# Editing a minibinder against a bacterial nucleotidyl transferase domain

The binder covered a patch of helix, strand and loop on a bacterial polymerase nucleotidyl transferase domain-containing protein. The surface mixed aromatic and aliphatic side chains with backbone groups and charged residues.

Target sequence: MDIEQFLHEKRDDIRAVAAKHGAYNIRIFGSVVRGEAGPDSDIDFLVDAGPTTSSWFPAGLILDLEKILGRRVEIVTEKALNPYIREHVLAEVKPL

Starting binder, 87 residues: NILDELSPENRANFEELKRKWKTVKRNNPEYYRKIKGKPSKETLLKVLKKGKLGKDPDELFKEVGEEEGLSEKTVEDAYVQAIEEAQ

Predicted structure:
């Protein structure tokens, strides 16, 4: 099973965990969507954060997603996107 | 060095928090600011020696604060100070 199919099958679990942490609009980007992910590649998620996230958001979300997915996870909000790569990331994102 | 006084588990928790702190700063740019008061070495040791691997940092800060009679903010500031000094 490829990584994109795996993420799609887990989408309800991923969305539920994200909602627990105040995140929504969960999208993937990076090496996974470009078909370049290796066995040790992180899974990159782009999310929107609601008004009630915790002080160390998204650290708890990363922890929970890594447990579900068995792989390292990076979480980025649109505010955290480096302005020089923002357009490229937004052009490639895929919803779960 | 304060980090040398940590157990292997406390040190592993510190390294996990250090890794996550970079992501927290990146995703919360308005949160990046210096700690206003520096926690004492005693406070840093109290906090860092209570670290548990695999815990949500916000839960960890609450639990350590309850155990040590410190606010969650004081616990968080201790970790952030130690992480920033180690970088």
């Amino acid at each position: 099973m490829d990584i994109e199919q795996f993420l799609h099958e887990k989408r309800d679990d991923i969305r539920a965990v994200a909602a627990k942490h105040g995140a929504y609009n969960i999208r993937i980007f990076g090496s996974v969507v470009r078909g370049e992910a290796g066995p040790d590649s992180d899974i990159d998620f782009l999310v929107d954060a609601g008004p009630t996230t915790s002080s160390w958001f998204p650290a708890g979300l990363i922890l929970d997603l890594e447990k579900i997915l068995g792989r390292r996870v990076e979480i980025v909000t649109e505010k955290a996107l480096n302005p020089y790569i923002r357009e490229h990331v937004l052009a490639e994102v895929k919803p779960l | 060095n304060i980090l040398d006084e940590l157990s292997p588990e406390n040190r592993a928790n510190f390294e996990e928090l250090k890794r996550k702190w970079k992501t927290v700063k990146r995703n919360n740019p308005e949160y990046y600011r210096k700690i206003k008061g520096k926690p004492s070495k005693e406070t840093l040791l109290k906090v860092l020696k209570k670290g548990k691997l695999g815990k949500d940092p916000d839960e960890l800060f609450k639990e350590v604060g309850e155990e040590e009679g410190l606010s969650e903010k004081t616990v968080e500031d201790a970790y952030v100070q130690a992480i920033e000094e180690a970088q």

The target patch included a loop from Ser54 to Phe57, a helix from Pro58 to Lys67, and a strand from Ile75 to Thr77. All structures and effects on binding below were computed rather than measured.

## Variant 1

Lys20Arg and Phe61Lys changed a binder lysine resting on target Ala59 and Leu63 and a phenylalanine against target Trp56. So edited, the binder was predicted to bind much less strongly, and the starting design remained the current lead. No reliable pose emerged, though replacing a ring with a charge beside tryptophan was plausibly costly.

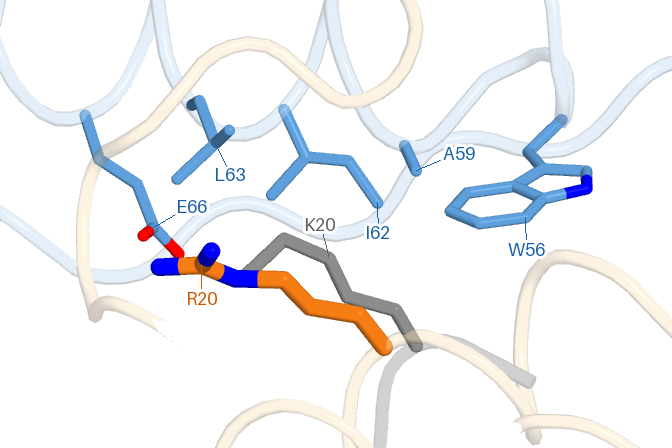
Lys20Arg near target Ala59 and Leu63, with the old side chain gray, the new one orange and target residues blue. The close-ups each come from a single predicted structure, whose polar contacts are dashed; the text follows the consensus of the predictions, so the two can differ.

## Variant 2

Asn27Asp came with Asp58Glu. Binder Asn27 had hydrogen-bonded to target Ile75 and Thr77, and Asp58 to target Ser54 and Trp56. The computed verdict was strongly destabilizing. The pose was uncertain, but aspartate lacks asparagine's hydrogen-bond donor, which the target backbone may have needed.

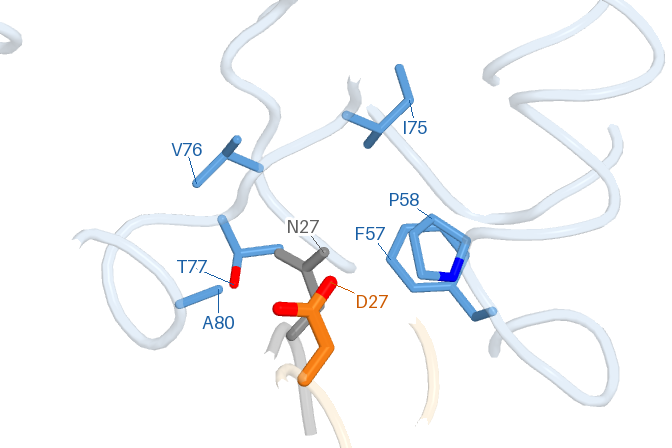
Asn27Asp beside target Pro58, Ile75 and Thr77.

## Variant 3

Trp21Gln and Glu76Lys altered two binder residues touching target Trp56; the glutamate also hydrogen-bonded to it and to target Ser55. With both introduced, the modelled complex was far weaker. The binder could not be placed reliably, so lost aromatic packing is only a possible cause.

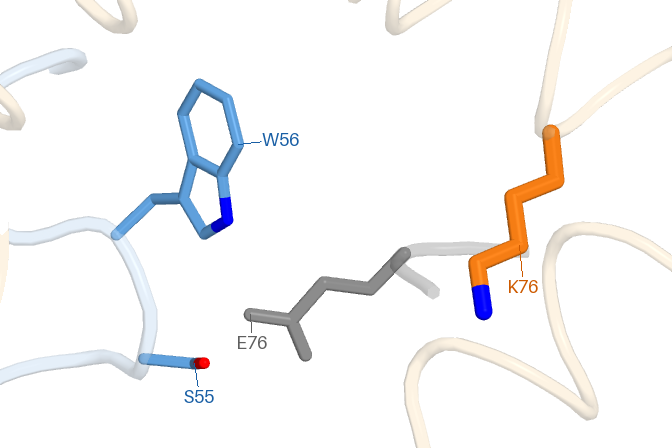
Glu76Lys, overlaid on the earlier pose, near target Ser55 and Trp56.

## Variant 4

Lys20Leu replaced the lysine over target Ala59 and Leu63, and Tyr79Leu a tyrosine without lasting target contact. The substitutions greatly enhanced predicted affinity, and both entered the current lead. Binder Leu20 nestled against target Trp56, Ala59, Ile62 and Leu63, while Leu79 reached the same tryptophan. Leucine probably suited this nonpolar surface, though neither edit was tested alone.

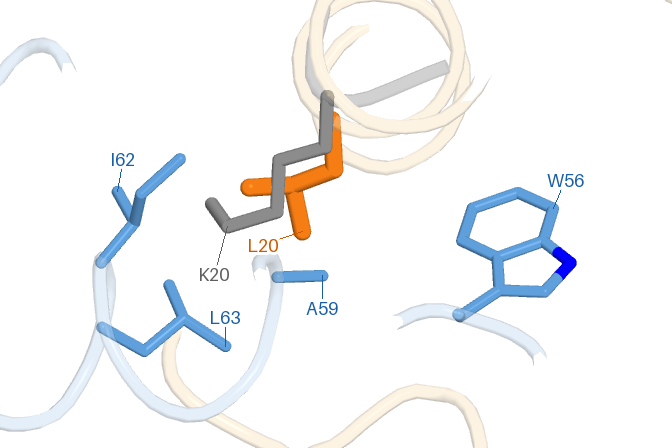
Lys20Leu among target Trp56, Ala59, Ile62 and Leu63.

## Variant 5

Pro29Ile changed a residue with no stable target contact, and Phe61Trp enlarged a ring against target Trp56. The predicted effect was strongly unfavorable. Binder Trp61 kept that contact and Ile29 made none, but binder Asp58 lost its hydrogen bonds to target Ser54 and Trp56. The larger ring may have crowded the loop.

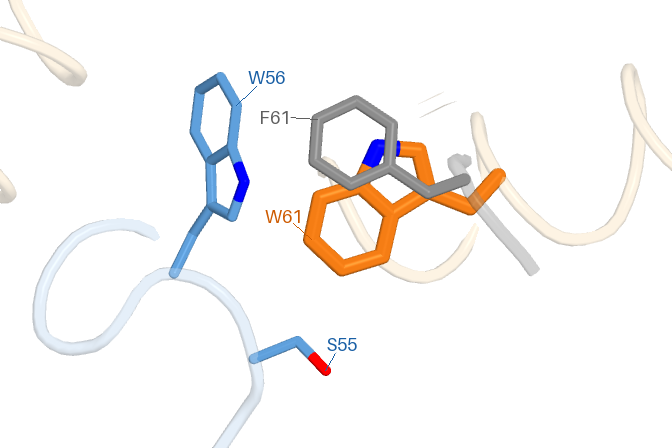
Phe61Trp beside target Ser55 and Trp56.

## Variant 6

Thr23Ser trimmed a residue lying against target Pro58 and Ile62, while Asp77Ser changed one without persistent contact. Predicted affinity turned out higher, and both edits were kept. Binder Ser23 only grazed the target, Ser77 stayed unengaged, and binder Arg26 gained contact with target Val76. These contacts did not clearly explain the gain.

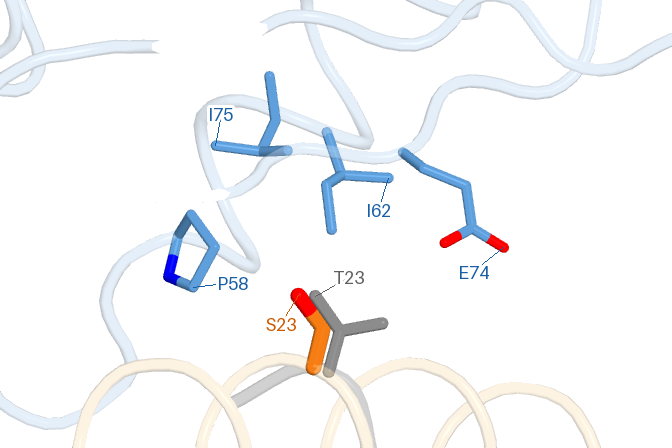
Thr23Ser near target Pro58, Ile62 and Ile75.

## Variant 7

Leu20Gln was paired with Tyr31Phe. The leucine had covered target Ala59, Ile62 and Leu63, and the tyrosine had brushed target Ser55 and Trp56. This binder was expected to bind much less strongly. The pose shifted and neither new residue held a contact, perhaps because glutamine suited the nonpolar patch poorly.

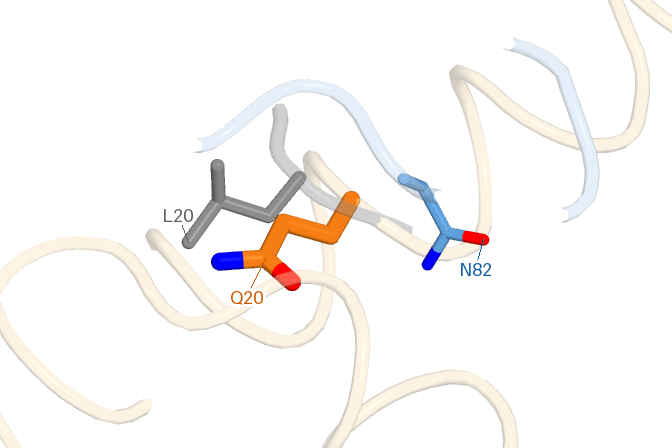
Leu20Gln with target Asn82, the old binder overlaid on the new pose.

## Variant 8

Leu17Tyr changed a residue skimming target Trp56, and Gly54Ser a loop glycine whose backbone hydrogen-bonded to target Lys67. The pair was computed to destabilize binding. Binder Tyr17 remained peripheral, and binder Ser54 only brushed the lysine. The lost bond may have depended on glycine's backbone freedom.

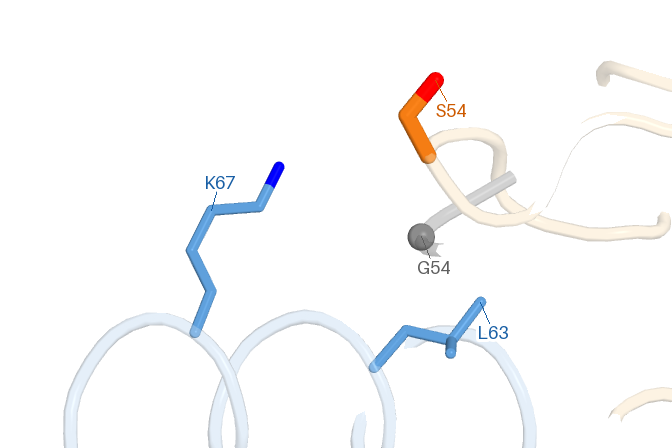
Gly54Ser near target Leu63 and Lys67.

## Variant 9

Arg26Tyr came with Glu76Gln. The arginine had formed a salt bridge with target Glu74 and touched target Val76; the glutamate had hydrogen-bonded to target Trp56. With these edits the modelled complex was tighter, and this became the current lead.

Binder Tyr26 lay against target Val76 and Ala80 and hydrogen-bonded to the target backbone at Ala80 and Asn82. Binder Gln76 kept little contact, while binder Tyr31 now hydrogen-bonded to the tryptophan. Together, the new contacts probably outweighed those surrendered.

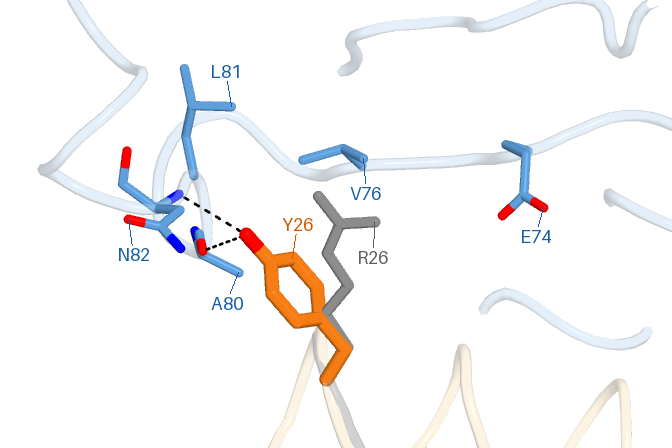
Arg26Tyr near target Glu74, Val76, Ala80 and Asn82.

## Variant 10

Glu16Trp and Gln76Met replaced residues that touched target Leu63 and grazed target Ser55, respectively. The substitutions sharply reduced predicted affinity. Binder Trp16 stayed on the leucine and Met76 reached target Trp56, but binder Tyr31 lost its hold on that ring. Methionine may have competed for the space.

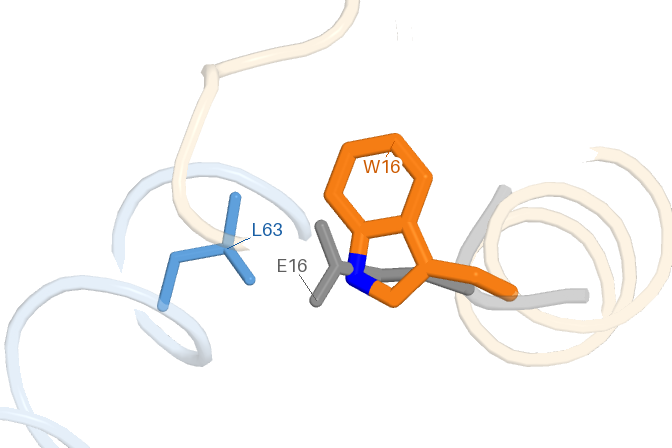
Glu16Trp beside target Leu63.

## Variant 11

Tyr31Thr removed the ring that touched and hydrogen-bonded to target Trp56, and Ile83Trp enlarged a residue just brushing it. The computed effect was highly unfavorable. Binder Thr31 bonded to the backbone of target Ser55 instead, Trp83 found no lasting contact, and binder Leu79 left the target tryptophan. A less complete enclosure of that ring was a likely cause.

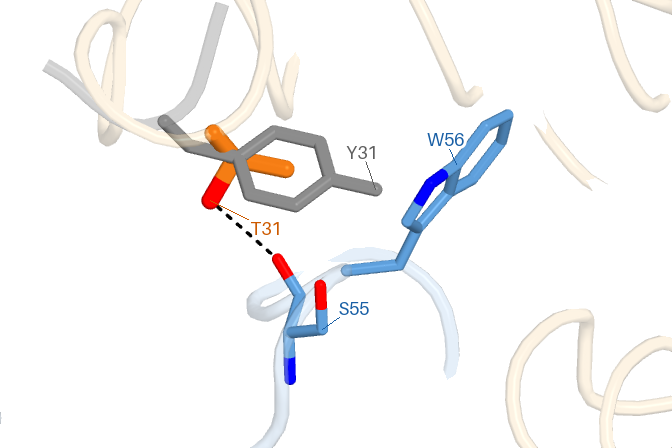
Tyr31Thr beside target Ser55 and Trp56.

## Variant 12

Asp56Glu lengthened a loop residue lightly touching target His21, Gly60 and Leu63, while Phe61Val shortened a partner of target Trp56. Modelled affinity came out much lower. Binder Glu56 met target Gly60 but approached target Asp64, Val61 scarcely reached the tryptophan, and binder Tyr31 let go of it. Charge repulsion and lost packing could both have contributed.

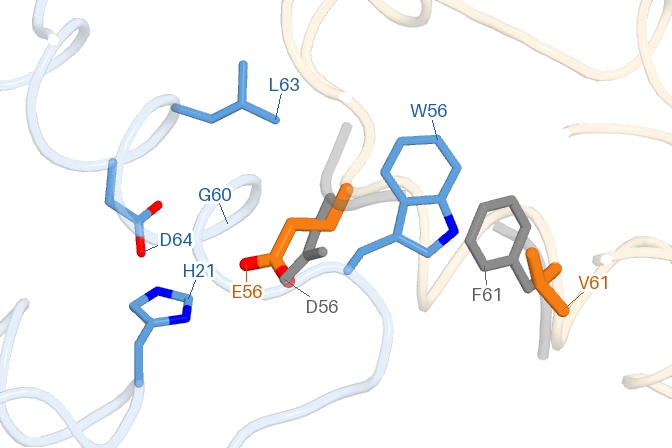
Asp56Glu and Phe61Val near target Trp56, Gly60 and Asp64.

## Variant 13

Arg19Glu reversed a charge paired with target Glu66 and close to target Arg72. Tyr26Gln removed the ring on target Val76 and Ala80. The edited binder was predicted to bind far less strongly. Without a dependable pose, loss of the salt bridge and ring packing remained a tentative explanation.

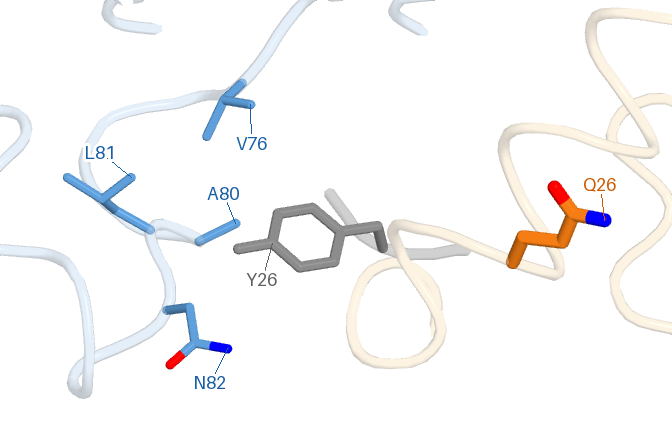
Tyr26Gln, overlaid on the earlier pose, near target Val76, Ala80 and Asn82.

## Variant 14

Asn27Tyr replaced the amide bonded to target Ile75 and Thr77, and Gly54Ile the glycine bonded to target Lys67. The predicted verdict was severely destabilizing. Binder Tyr27 touched target Ala49, Phe57 and Thr77 and hydrogen-bonded to target Thr53, but the strand bonds vanished, and binder Ile54 held no contact. Tyrosine probably could not reproduce the small amide's geometry.

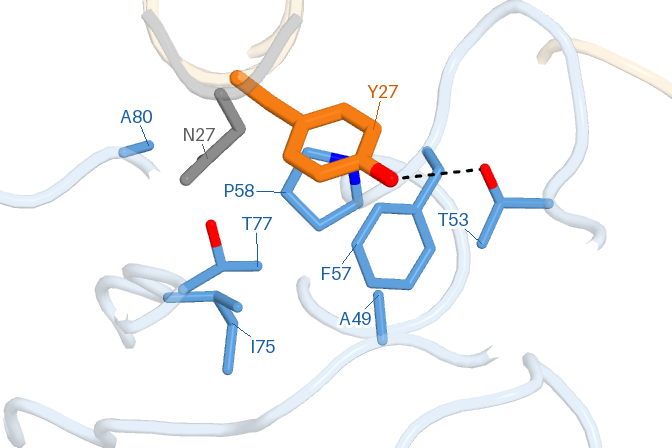
Asn27Tyr among target Ala49, Thr53, Phe57 and Thr77.

## Variant 15

Tyr26Asp and Gly54Asn changed the tyrosine bonded to target Ala80 and Asn82 and the glycine bonded to target Lys67. Once they were introduced, the modelled complex was much weaker. Binder Asp26 merely grazed the alanine, and Asn54 had no stable partner. Losing hydrogen bonds at both sites likely mattered.

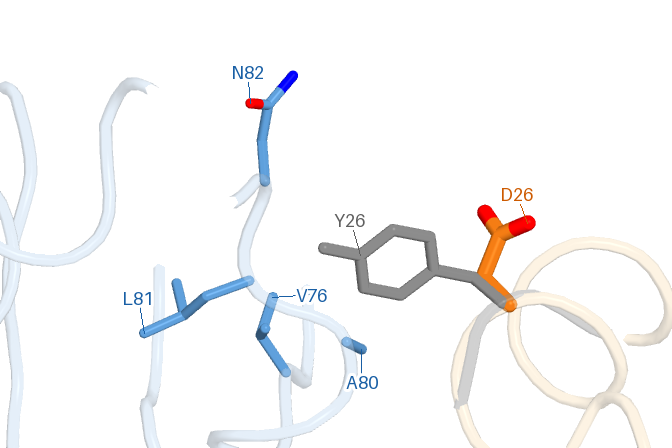
Tyr26Asp near target Val76, Ala80 and Asn82.

## Variant 16

Tyr31Gln replaced the ring against target Ser55 and Trp56, and Ile83Leu a residue at that tryptophan's fringe. The pair reduced predicted affinity. Binder Gln31 bonded to the serine's backbone, while binder Leu83 and Gln76 engaged the tryptophan. These contacts apparently did not make up for the tyrosine.

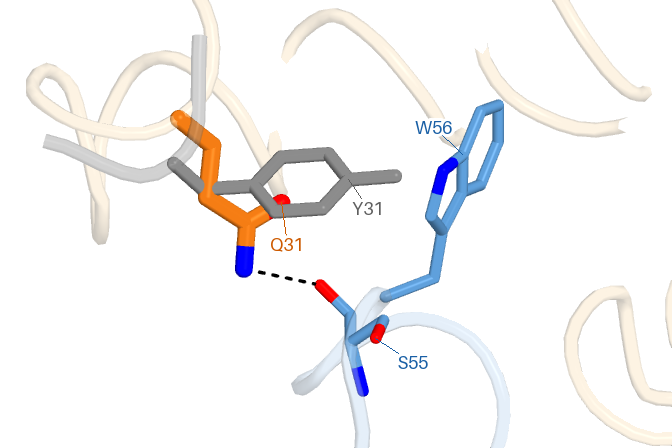
Tyr31Gln beside target Ser55 and Trp56.

## Variant 17

Leu20Trp added bulk over target Ala59, Ile62 and Leu63, and Val24Ile did so against target Trp56. The expected effect on binding was very unfavorable. Both positions kept their partners, but contacts elsewhere with target Ser54, Pro58 and Lys67 were lost. The larger side chains may have kept the binder from seating fully.

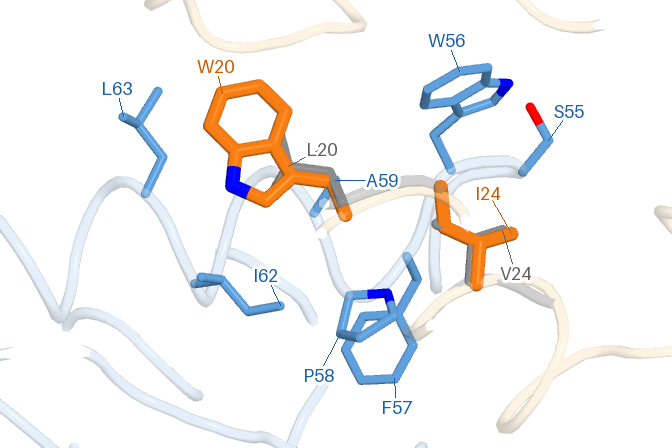
Leu20Trp and Val24Ile near target Trp56, Ala59, Ile62 and Leu63.

## Variant 18

Leu17Phe and Phe61Gln changed a leucine skimming target Trp56 and a phenylalanine pressed against it. Computed affinity turned out far lower. Binder Phe17 held no contact, and Gln61 hydrogen-bonded to target Ser55 and Trp56, while binder Tyr31 and Gly54 lost their hydrogen bonds. Polar contacts seemed a poor substitute for phenylalanine's packing.

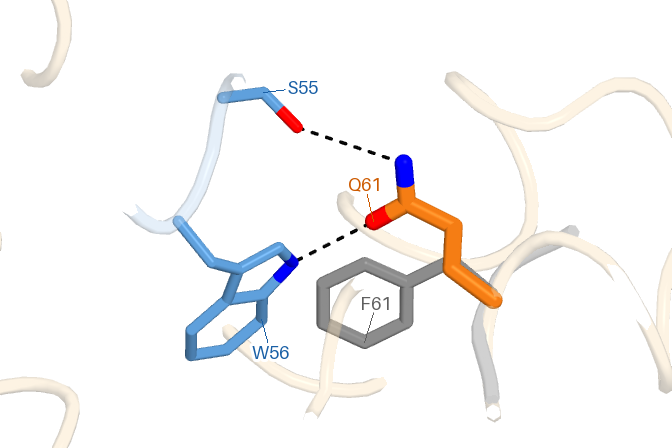
Phe61Gln beside target Ser55 and Trp56.

## What this target wants from a binder

The best design was variant 9, carrying Lys20Leu, Thr23Ser, Arg26Tyr, Glu76Gln, Asp77Ser and Tyr79Leu. Its interface was modelled with confidence, and its predicted binding was far better than the starting design's.

Final sequence: NILDELSPENRANFEELKRLWKSVKYNNPEYYRKIKGKPSKETLLKVLKKGKLGKDPDELFKEVGEEEGLSEKTVQSALVQAIEEAQ

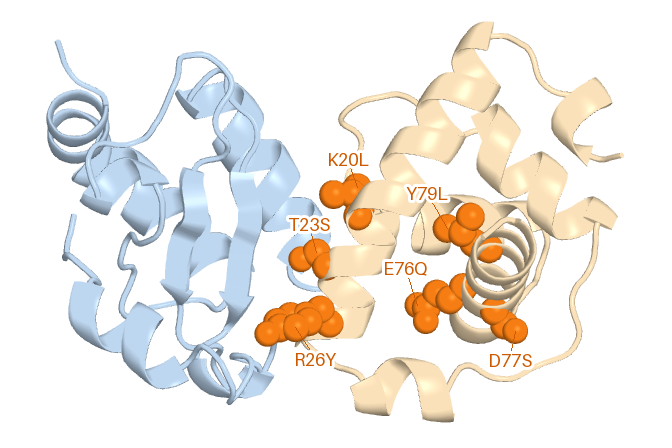
The final complex, with the target pale blue, the binder pale orange and side chains that differ from the start as orange spheres.

The predictions favored enclosing target Trp56 with aromatic and aliphatic side chains: binder Trp21, Val24, Tyr31, Pro57, Phe61, Leu79 and Val80. On the adjacent target helix, they favored a medium-sized nonpolar residue, binder Leu20, alongside the small Ser23.

Around this core, the preferred design bonded to the target backbone through binder Tyr26, Asn27 and Asp58. It also kept binder Gly54 bonded to target Lys67 and binder Arg19 paired with target Glu66.

The predictions argued against polar or oversized residues at binder positions 20 and 61, shrinking Phe61, removing the tyrosines at 26 and 31, and replacing Asn27 or Gly54. Because every variant carried two edits, these preferences for individual positions remain inferences.